Biochemist: The target is the SIS domain of glutamine--fructose-6-phosphate aminotransferase [isomerizing] from Methanococcus maripaludis: LGKEIEKCDKIYITAMGTSLHAAMVAEYWFSGLNKLVIPIDSSEFLTKGIVDEKTLVIAITQSGETYDTMKAVKYAKEKGAKTATIVNVLGSTATREADITIMMGSGLEIAVCATKTFMSQLVILYRLFIEYGKIIGK

The starting design is a 69-residue minibinder: QSKEANIFQADMHQAFMMKLRGEPESDIRRQILKVKADYDALSPKEQEANREVVIALSHLSPTAREIFN

In silico complex, binder last:
């Protein structure tokens, strides 16, 4: 995923609720590396999203079935964007629709609850930030 | 997960939110000290499970970096 981050002009991180807060933290980290990250509520994505083939869209959805978030993924694919999802359920809509799947629980040895889900999402986004930093020599 | 881990994660979530909201650094410091106390009360297993998120907070906040180092 780090190569896709390097190639794109901008990254949307789309989510709902507390997952959107994780996206807002990621915006801070990536801004320090001069990478444009735009947190966006999935309910507003089709209205406000500006998507083309140079756009990377990362969808955060624990269930992989969050309605507005899945609509955003499908829309992004229609516009030619590269898509990734951060998800806790294999075989969900998110895993079938996104180009890249990152599992929340499979790479972390922690049980999932609402607060713990937020922490898992932050860790994954932090790892992406570190990976990108390594790719650009930081 | 334990009651202590729930408290830690709730306090940690609030620390991130306070930073995102731009609350005064003195208030953020107070919250991060609370998070540190919560972390120190965790079992070694729970500390290891939450180590990376602590590192992530330290990358967002110089105050967290100071307190956890």
């Amino acid at each position: 995923l780090g190569k896709e981050i390097e190639k794109c002009d901008k990254i949307y991180i789309t989510a709902m609720g507390t997952s959107l807060h994780a996206a807002m933290v990621a915006e801070y980290w990536f801004s320090g590396l001069n990478k444009l990250v735009i947190p966006i509520d999935s309910s507003e994505f089709l209205t406000k999203g500006i998507v083309d083939e140079k756009t990377l869209v990362i969808a955060i959805t624990q269930s992989g079935e969050t309605y507005d978030t899945m609509k955003a993924v499908k829309y992004a694919k229609e516009k030619g964007a590269k898509t990734a999802t951060i998800v806790n359920v294999l075989g969900s809509t998110a895993t079938r629709e996104a180009d890249i799947t990152i599992m929340m629980g499979s790479g972390l040895e922690i049980a999932v609850c609402a607060t713990k889900t937020f922490m898992s999402q932050l860790v994954i986004l932090y790892r992406l930030f570190i990976e990108y930093g390594k790719i650009i020599g930081k | 997960q334990s009651k202590e881990a729930n408290i830690f994660q709730a306090d940690m979530h609030q620390a991130f939110m306070m930073k995102l909201r731009g609350e005064p650094e003195s208030d953020i410091r107070r919250q991060i000290l609370k998070v540190k106390a919560d972390y120190d009360a965790l079992s070694p297993k729970e500390q290891e499970a939450n180590r990376e998120v602590v590192i992530a907070l330290s990358h967002l906040s110089p105050t967290a970096r100071e307190i956890f180092n």

Where do the two meet?

Structural biologist: On a helical, largely hydrophobic surface of the target. The binder's helix 1 lies against target H21, M24, V25, K116, F118, M119 and L122, while its helix 3 covers target Y28, W29, V123, Y126, R127 and F129. All the structures here are computed, and every binding outcome is predicted from them rather than measured.

Biochemist: Each step builds on the best design so far. What's the predicted binding outcome of Q9->N, in helix 1?

Structural biologist: No meaningful shift. Binder Q9 rests against target K116 and M119. Asparagine keeps the amide but is a carbon shorter, and only grazes those residues and T115. The glutamine's contacts seem to contribute little, and the starting design stays.

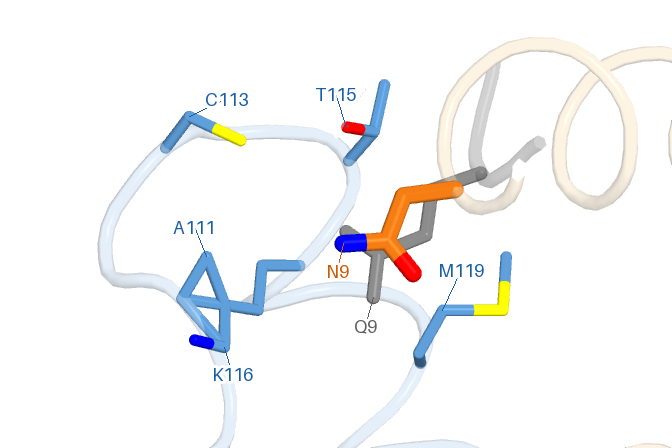
Q9->N near target T115, K116 and M119, with the old side chain in gray, the new one in orange and the target's residues in blue. Throughout, dashed lines are the polar contacts of just the one model drawn; only those that persist from model to model count as bonds in the text.

Biochemist: Is the I55->L variant, changed in helix 3, a weaker or stronger partner for the target?

Structural biologist: Stronger, the prediction says, so L55 is carried forward. Either side chain lies against target Y126. Elsewhere, target M119 gains contact with binder H13 and loses it with Q9. Those contacts don't clearly explain the gain, though leucine, lacking isoleucine's branch next to the backbone, may sit more comfortably in the helix.

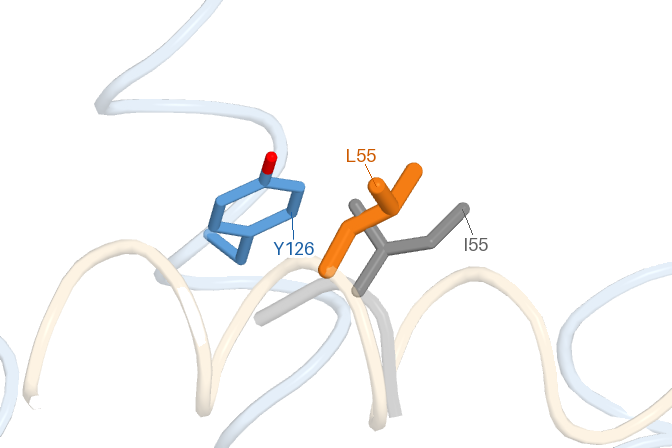
I55->L beside target Y126.

Biochemist: Does H13->V, in helix 1, show enhanced predicted affinity over the best design so far?

Structural biologist: No, comparable. Valine touches target F118 and M119 as the histidine does, and binder Q9 regains M119. A small nonpolar side chain apparently covers this patch about as well as the ring. H13 stays.

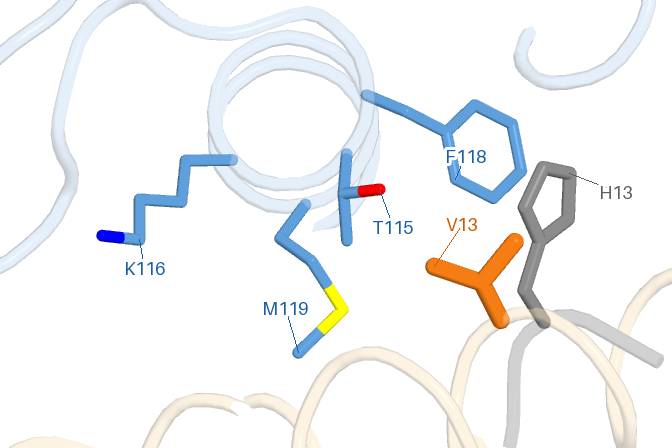
H13->V with target T115, K116, F118 and M119.

Biochemist: Could F16->L and L20->Q, together in helix 1, give the binder a tighter hold?

Structural biologist: No, a looser hold is predicted. Binder F16 spans target V25, F118 and L122, whereas leucine reaches only F118. Binder L20 meets target H21, M24, V25 and Y28, and the polar glutamine keeps only M24. Target M119 also trades binder H13 for Q9. Thinner hydrophobic coverage is a plausible cause, but the loss can't be assigned to either substitution alone. Neither is kept.

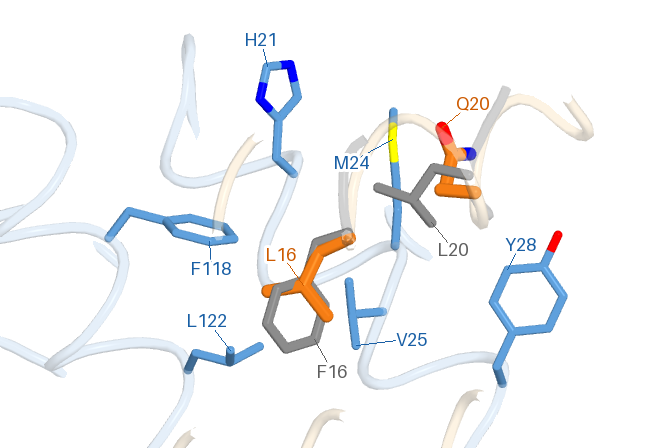
F16->L and L20->Q with target H21, M24, V25, Y28, F118 and L122.

Biochemist: Tell me whether L55->A affects how the binder binds the target.

Structural biologist: It isn't predicted to. Even alanine's methyl group reaches target Y126, so leucine's extra bulk seems dispensable. Alanine also suits helices, which fits the idea that the earlier gain comes from removing isoleucine. L55 remains.

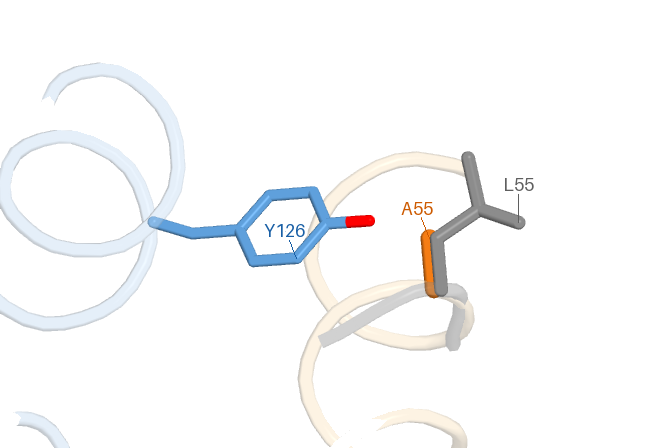
L55->A beside target Y126.

Biochemist: What's the computed outcome of A56->M, next along helix 3?

Structural biologist: A reduction in binding. Binder A56 nestles against target W29 and Y126, with a backbone hydrogen bond to W29. Methionine keeps all that and extends to L122 and V123, but binder M12 and H13 lose target M119, and binder E52 loses V123. The longer side chain may act as a wedge, gaining local contact at the expense of the wider fit. A56 stays.

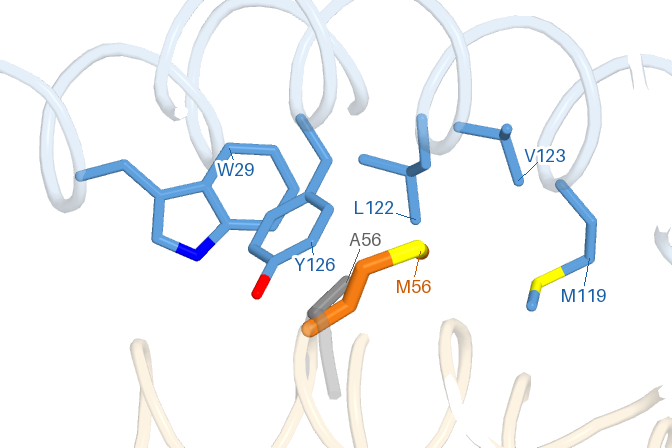
A56->M among target W29, M119, L122, V123 and Y126.

Biochemist: With Q9->M in helix 1 and V53->L in helix 3, is the binder a weaker or stronger partner?

Structural biologist: Stronger, as modelled, and both substitutions are carried forward. Binder Q9 only skims target A114, T115, K116 and M119, and binder V53 hardly reaches M119 and V123. Now M9 settles against M119, L53 engages M119 and V123, and binder F16 picks up M119 too. Nonpolar side chains from both helices close around the target's methionine, which probably buries it better. How the credit divides between them is unknown.

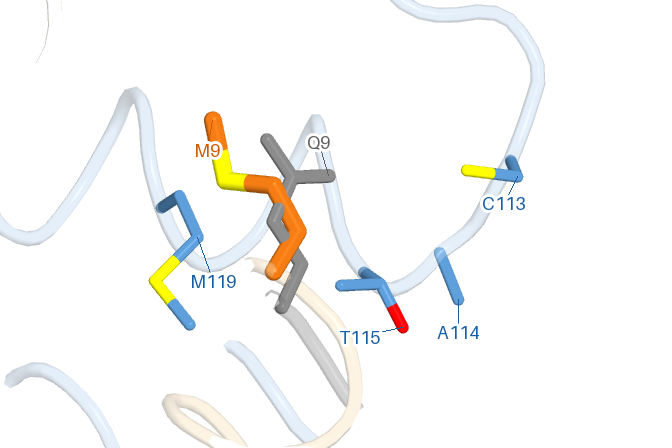
Q9->M with target C113, A114, T115 and M119.

Biochemist: Does H13->K enhance the computed affinity over this new best design?

Structural biologist: No, it is comparable. Binder H13 now hydrogen-bonds to target T115 and lies against T115, F118 and M119. Lysine keeps those neighbours, presumably through its long hydrocarbon stem, but gives up the hydrogen bond, while binder L20 slips off target Y28. Neither loss appears costly, and H13 is retained.

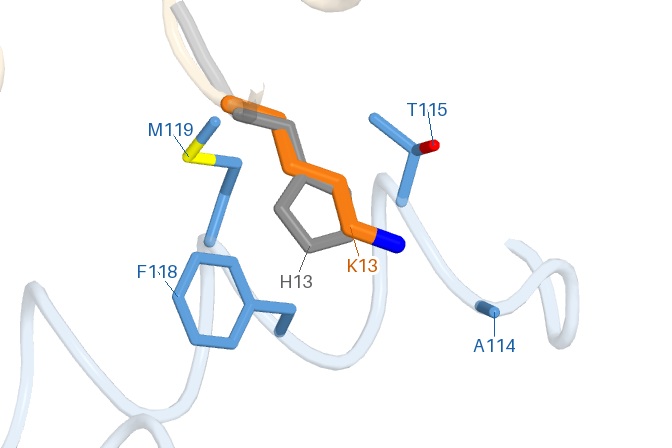
H13->K with target A114, T115, F118 and M119.

Biochemist: Could L60->F, in helix 3, give the binder a tighter hold on the target?

Structural biologist: Yes, a tighter hold is predicted, and F60 joins the best design so far. Both side chains contact target V25 and Y28, so no new partner accounts for it. The broad phenyl ring may cover the valine and the aromatic tyrosine more fully than leucine can.

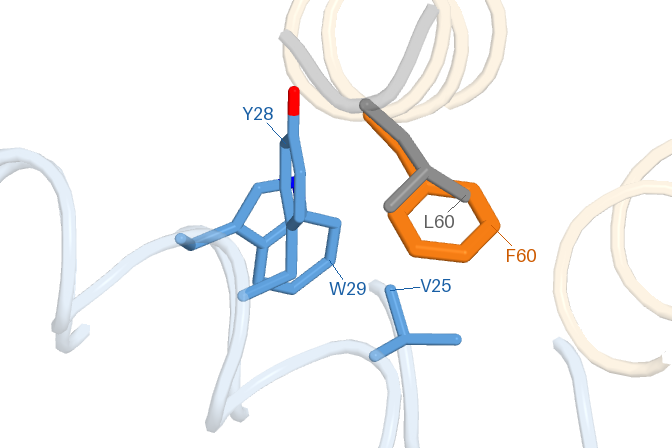
L60->F with target V25, Y28 and W29.

Biochemist: Tell me whether L20->W affects binding.

Structural biologist: It seems to: predicted binding weakens sharply. Binder L20 fits against target H21, M24 and V25, but tryptophan touches only M24. A new contact between binder M17 and target F118 doesn't compensate. The rigid indole is probably too large for the place leucine occupies, however hydrophobic it is. L20 stays.

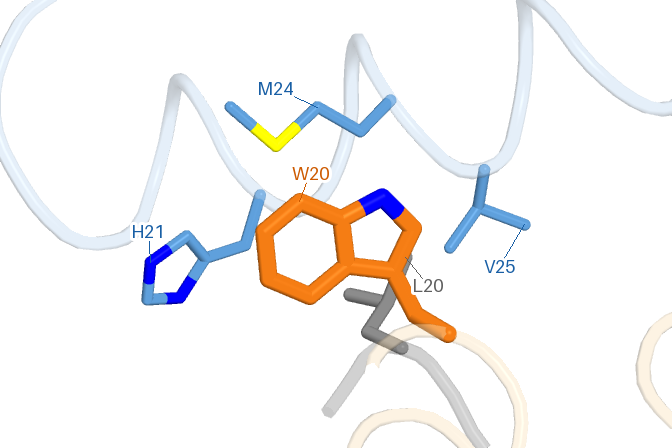
L20->W with target H21, M24 and V25.

Biochemist: What's the predicted binding outcome of L55->Y?

Structural biologist: No meaningful shift. The new tyrosine leans on target Y126 just as leucine does. Bringing aromatic rings together offers no evident advantage here, and the hydroxyl finds no hydrogen-bond partner on the target. The design keeps L55.

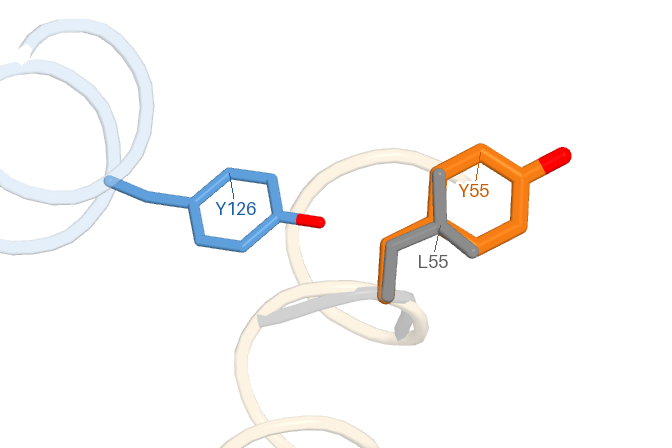
L55->Y beside target Y126.

Biochemist: Is the E52->Y variant, also in helix 3, a weaker or stronger partner?

Structural biologist: Weaker, according to the prediction. Binder E52 lies along target Y126 and R127 and forms a salt bridge with the arginine. Tyrosine touches the same residues but has no negative charge, so the missing salt bridge is the likely cause. E52 stays.

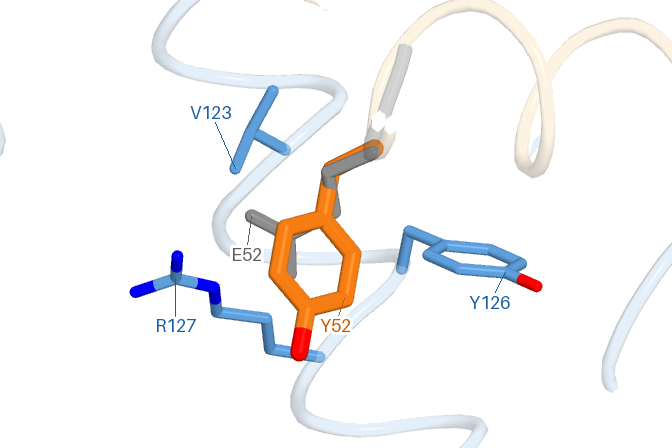
E52->Y with target V123, Y126 and R127.

Biochemist: Does A56->L show enhanced predicted affinity over the best design so far?

Structural biologist: No, diminished. Like methionine, leucine adds target L122 and V123 to alanine's contacts with W29 and Y126. But the backbone hydrogen bond to W29 disappears, binder M9 and H13 lose target M119, and binder E52 loses Y126. Both larger residues disturb contacts elsewhere, suggesting that the binder needs a small side chain here to seat closely. A56 is kept.

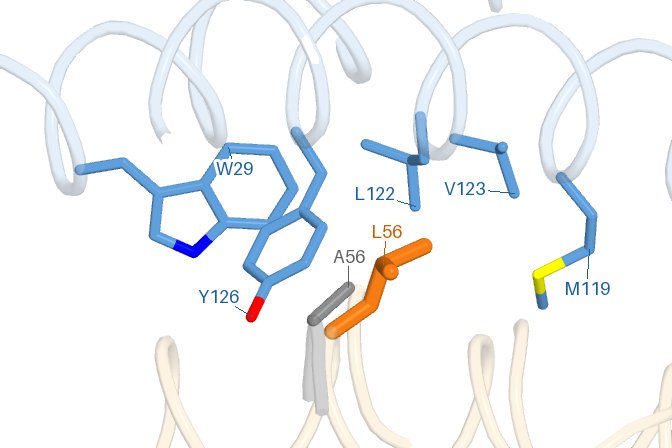
A56->L among target W29, M119, L122, V123 and Y126.

Biochemist: With F60 now in place, could H13->K give a tighter hold?

Structural biologist: No, the modelled hold stays similar. Lysine again preserves the contacts with target T115, F118 and M119 without hydrogen-bonding to T115. That supports the inference that this bond adds little. H13 remains.

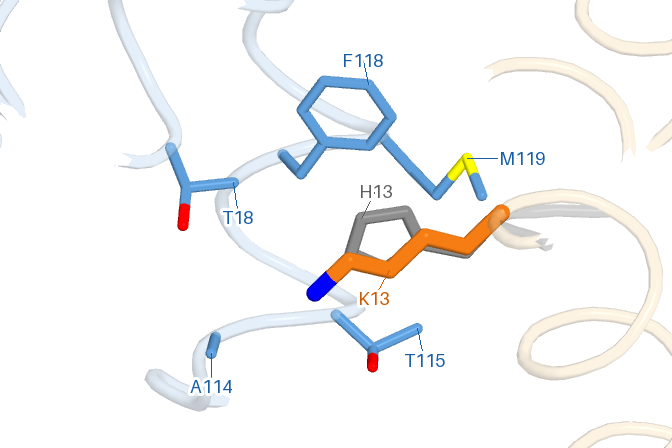
H13->K with target T18, A114, T115, F118 and M119.

Biochemist: Tell me whether F16->I changes how well the binder binds.

Structural biologist: It doesn't appear to in the prediction. Isoleucine keeps target F118 but lets go of V25 and L122. Binder Q1, in a loop, gains target K116, while binder H13 loses its packing against T115. The contacts don't readily explain why giving up the ring costs so little. F16 stays.

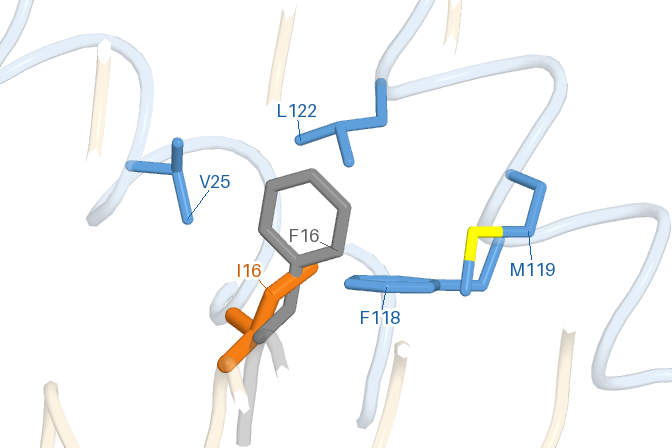
F16->I with target V25, F118, M119 and L122.

Biochemist: What's the expected binding outcome of L53->D?

Structural biologist: A reduction. Binder L53 covers target M119 and V123, while aspartate keeps only M119 and puts a charge against a nonpolar patch, where shedding water is probably costly. The surroundings shift too: binder H13 loses M119, E52 moves from Y126 to V123, and A56 loses its backbone hydrogen bond to W29, although M9 gains target K116. L53 is retained.

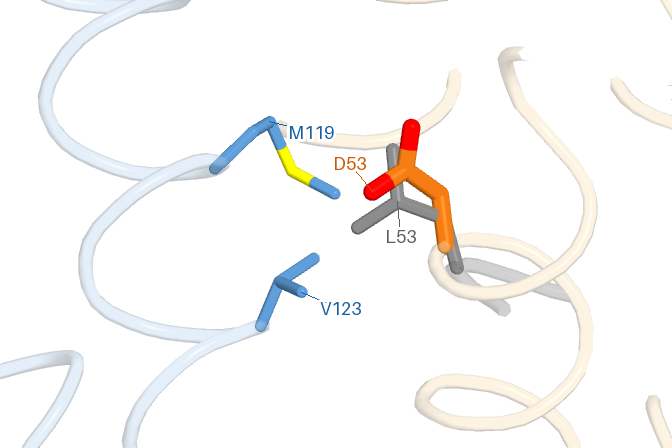
L53->D with target M119 and V123.

Biochemist: Is the L20->N variant a weaker or stronger partner for the target?

Structural biologist: Apparently neither, as computed. Of leucine's packing against target H21, M24 and V25, asparagine retains only M24, but its amide hydrogen-bonds to the backbone of H21. That bond may offset the lost nonpolar contact, and neither glutamine nor tryptophan forms it in the earlier variants. L20 stays.

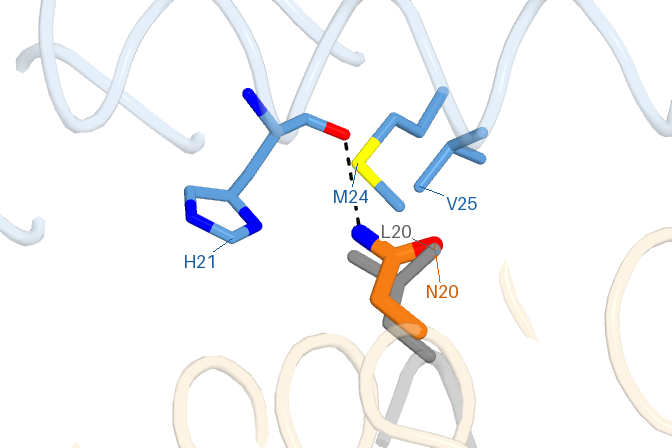
L20->N with target H21, M24 and V25.

Biochemist: Does L55->F show enhanced affinity over the best design so far?

Structural biologist: No, the predicted affinity is comparable. Phenylalanine rests on target Y126, as leucine, alanine and tyrosine do, so this contact seems indifferent to side-chain size. L55 remains.

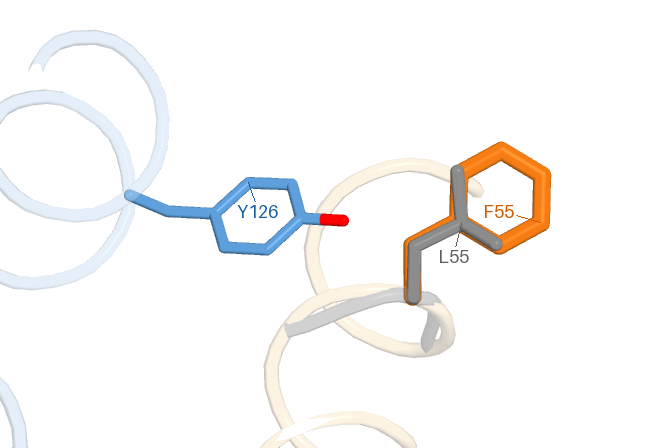
L55->F beside target Y126.

Biochemist: Which design comes out best overall?

Structural biologist: The one carrying Q9->M, V53->L, I55->L and L60->F. It is predicted to bind far better than the start, and its interface is modelled with confidence. Its sequence is: QSKEANIFMADMHQAFMMKLRGEPESDIRRQILKVKADYDALSPKEQEANRELVLALSHFSPTAREIFN

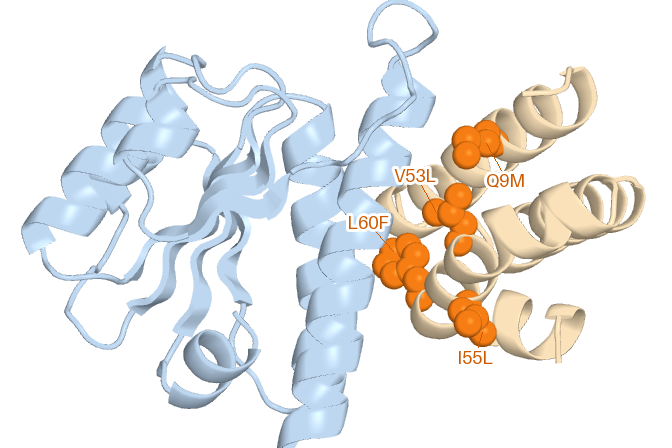
The whole final complex, with the target in pale blue, the binder in pale orange and the side chains that differ from the start as orange spheres.

Biochemist: So what does this target want from a binder?

Structural biologist: The predictions favor two helices presenting a closely fitted hydrophobic face. Binder M9 and L53, favored as a pair, join M12 and H13 around target M119, and an aromatic ring at binder position 60 suits target V25 and Y28. They also favor a small alanine at 56, against target W29 and Y126, and a glutamate at 52 to pair with target R127. Binder M17 touches target H21, and binder H59 touches F129 and hydrogen-bonds to Y126, but these positions, like M12, are never varied, so their preferences are unknown.

Other binder positions allow more freedom. Position 20 takes leucine, or an asparagine that can reach the target's backbone. Position 13 tolerates valine or lysine, and 16 tolerates isoleucine. At 55, leucine is favored over isoleucine, with alanine, tyrosine and phenylalanine doing about as well as leucine.

The predictions argue against enlarging position 56, placing aspartate at 53, giving up the salt bridge at 52, combining leucine at 16 with glutamine at 20 and, most strongly, putting a side chain as bulky as tryptophan at 20.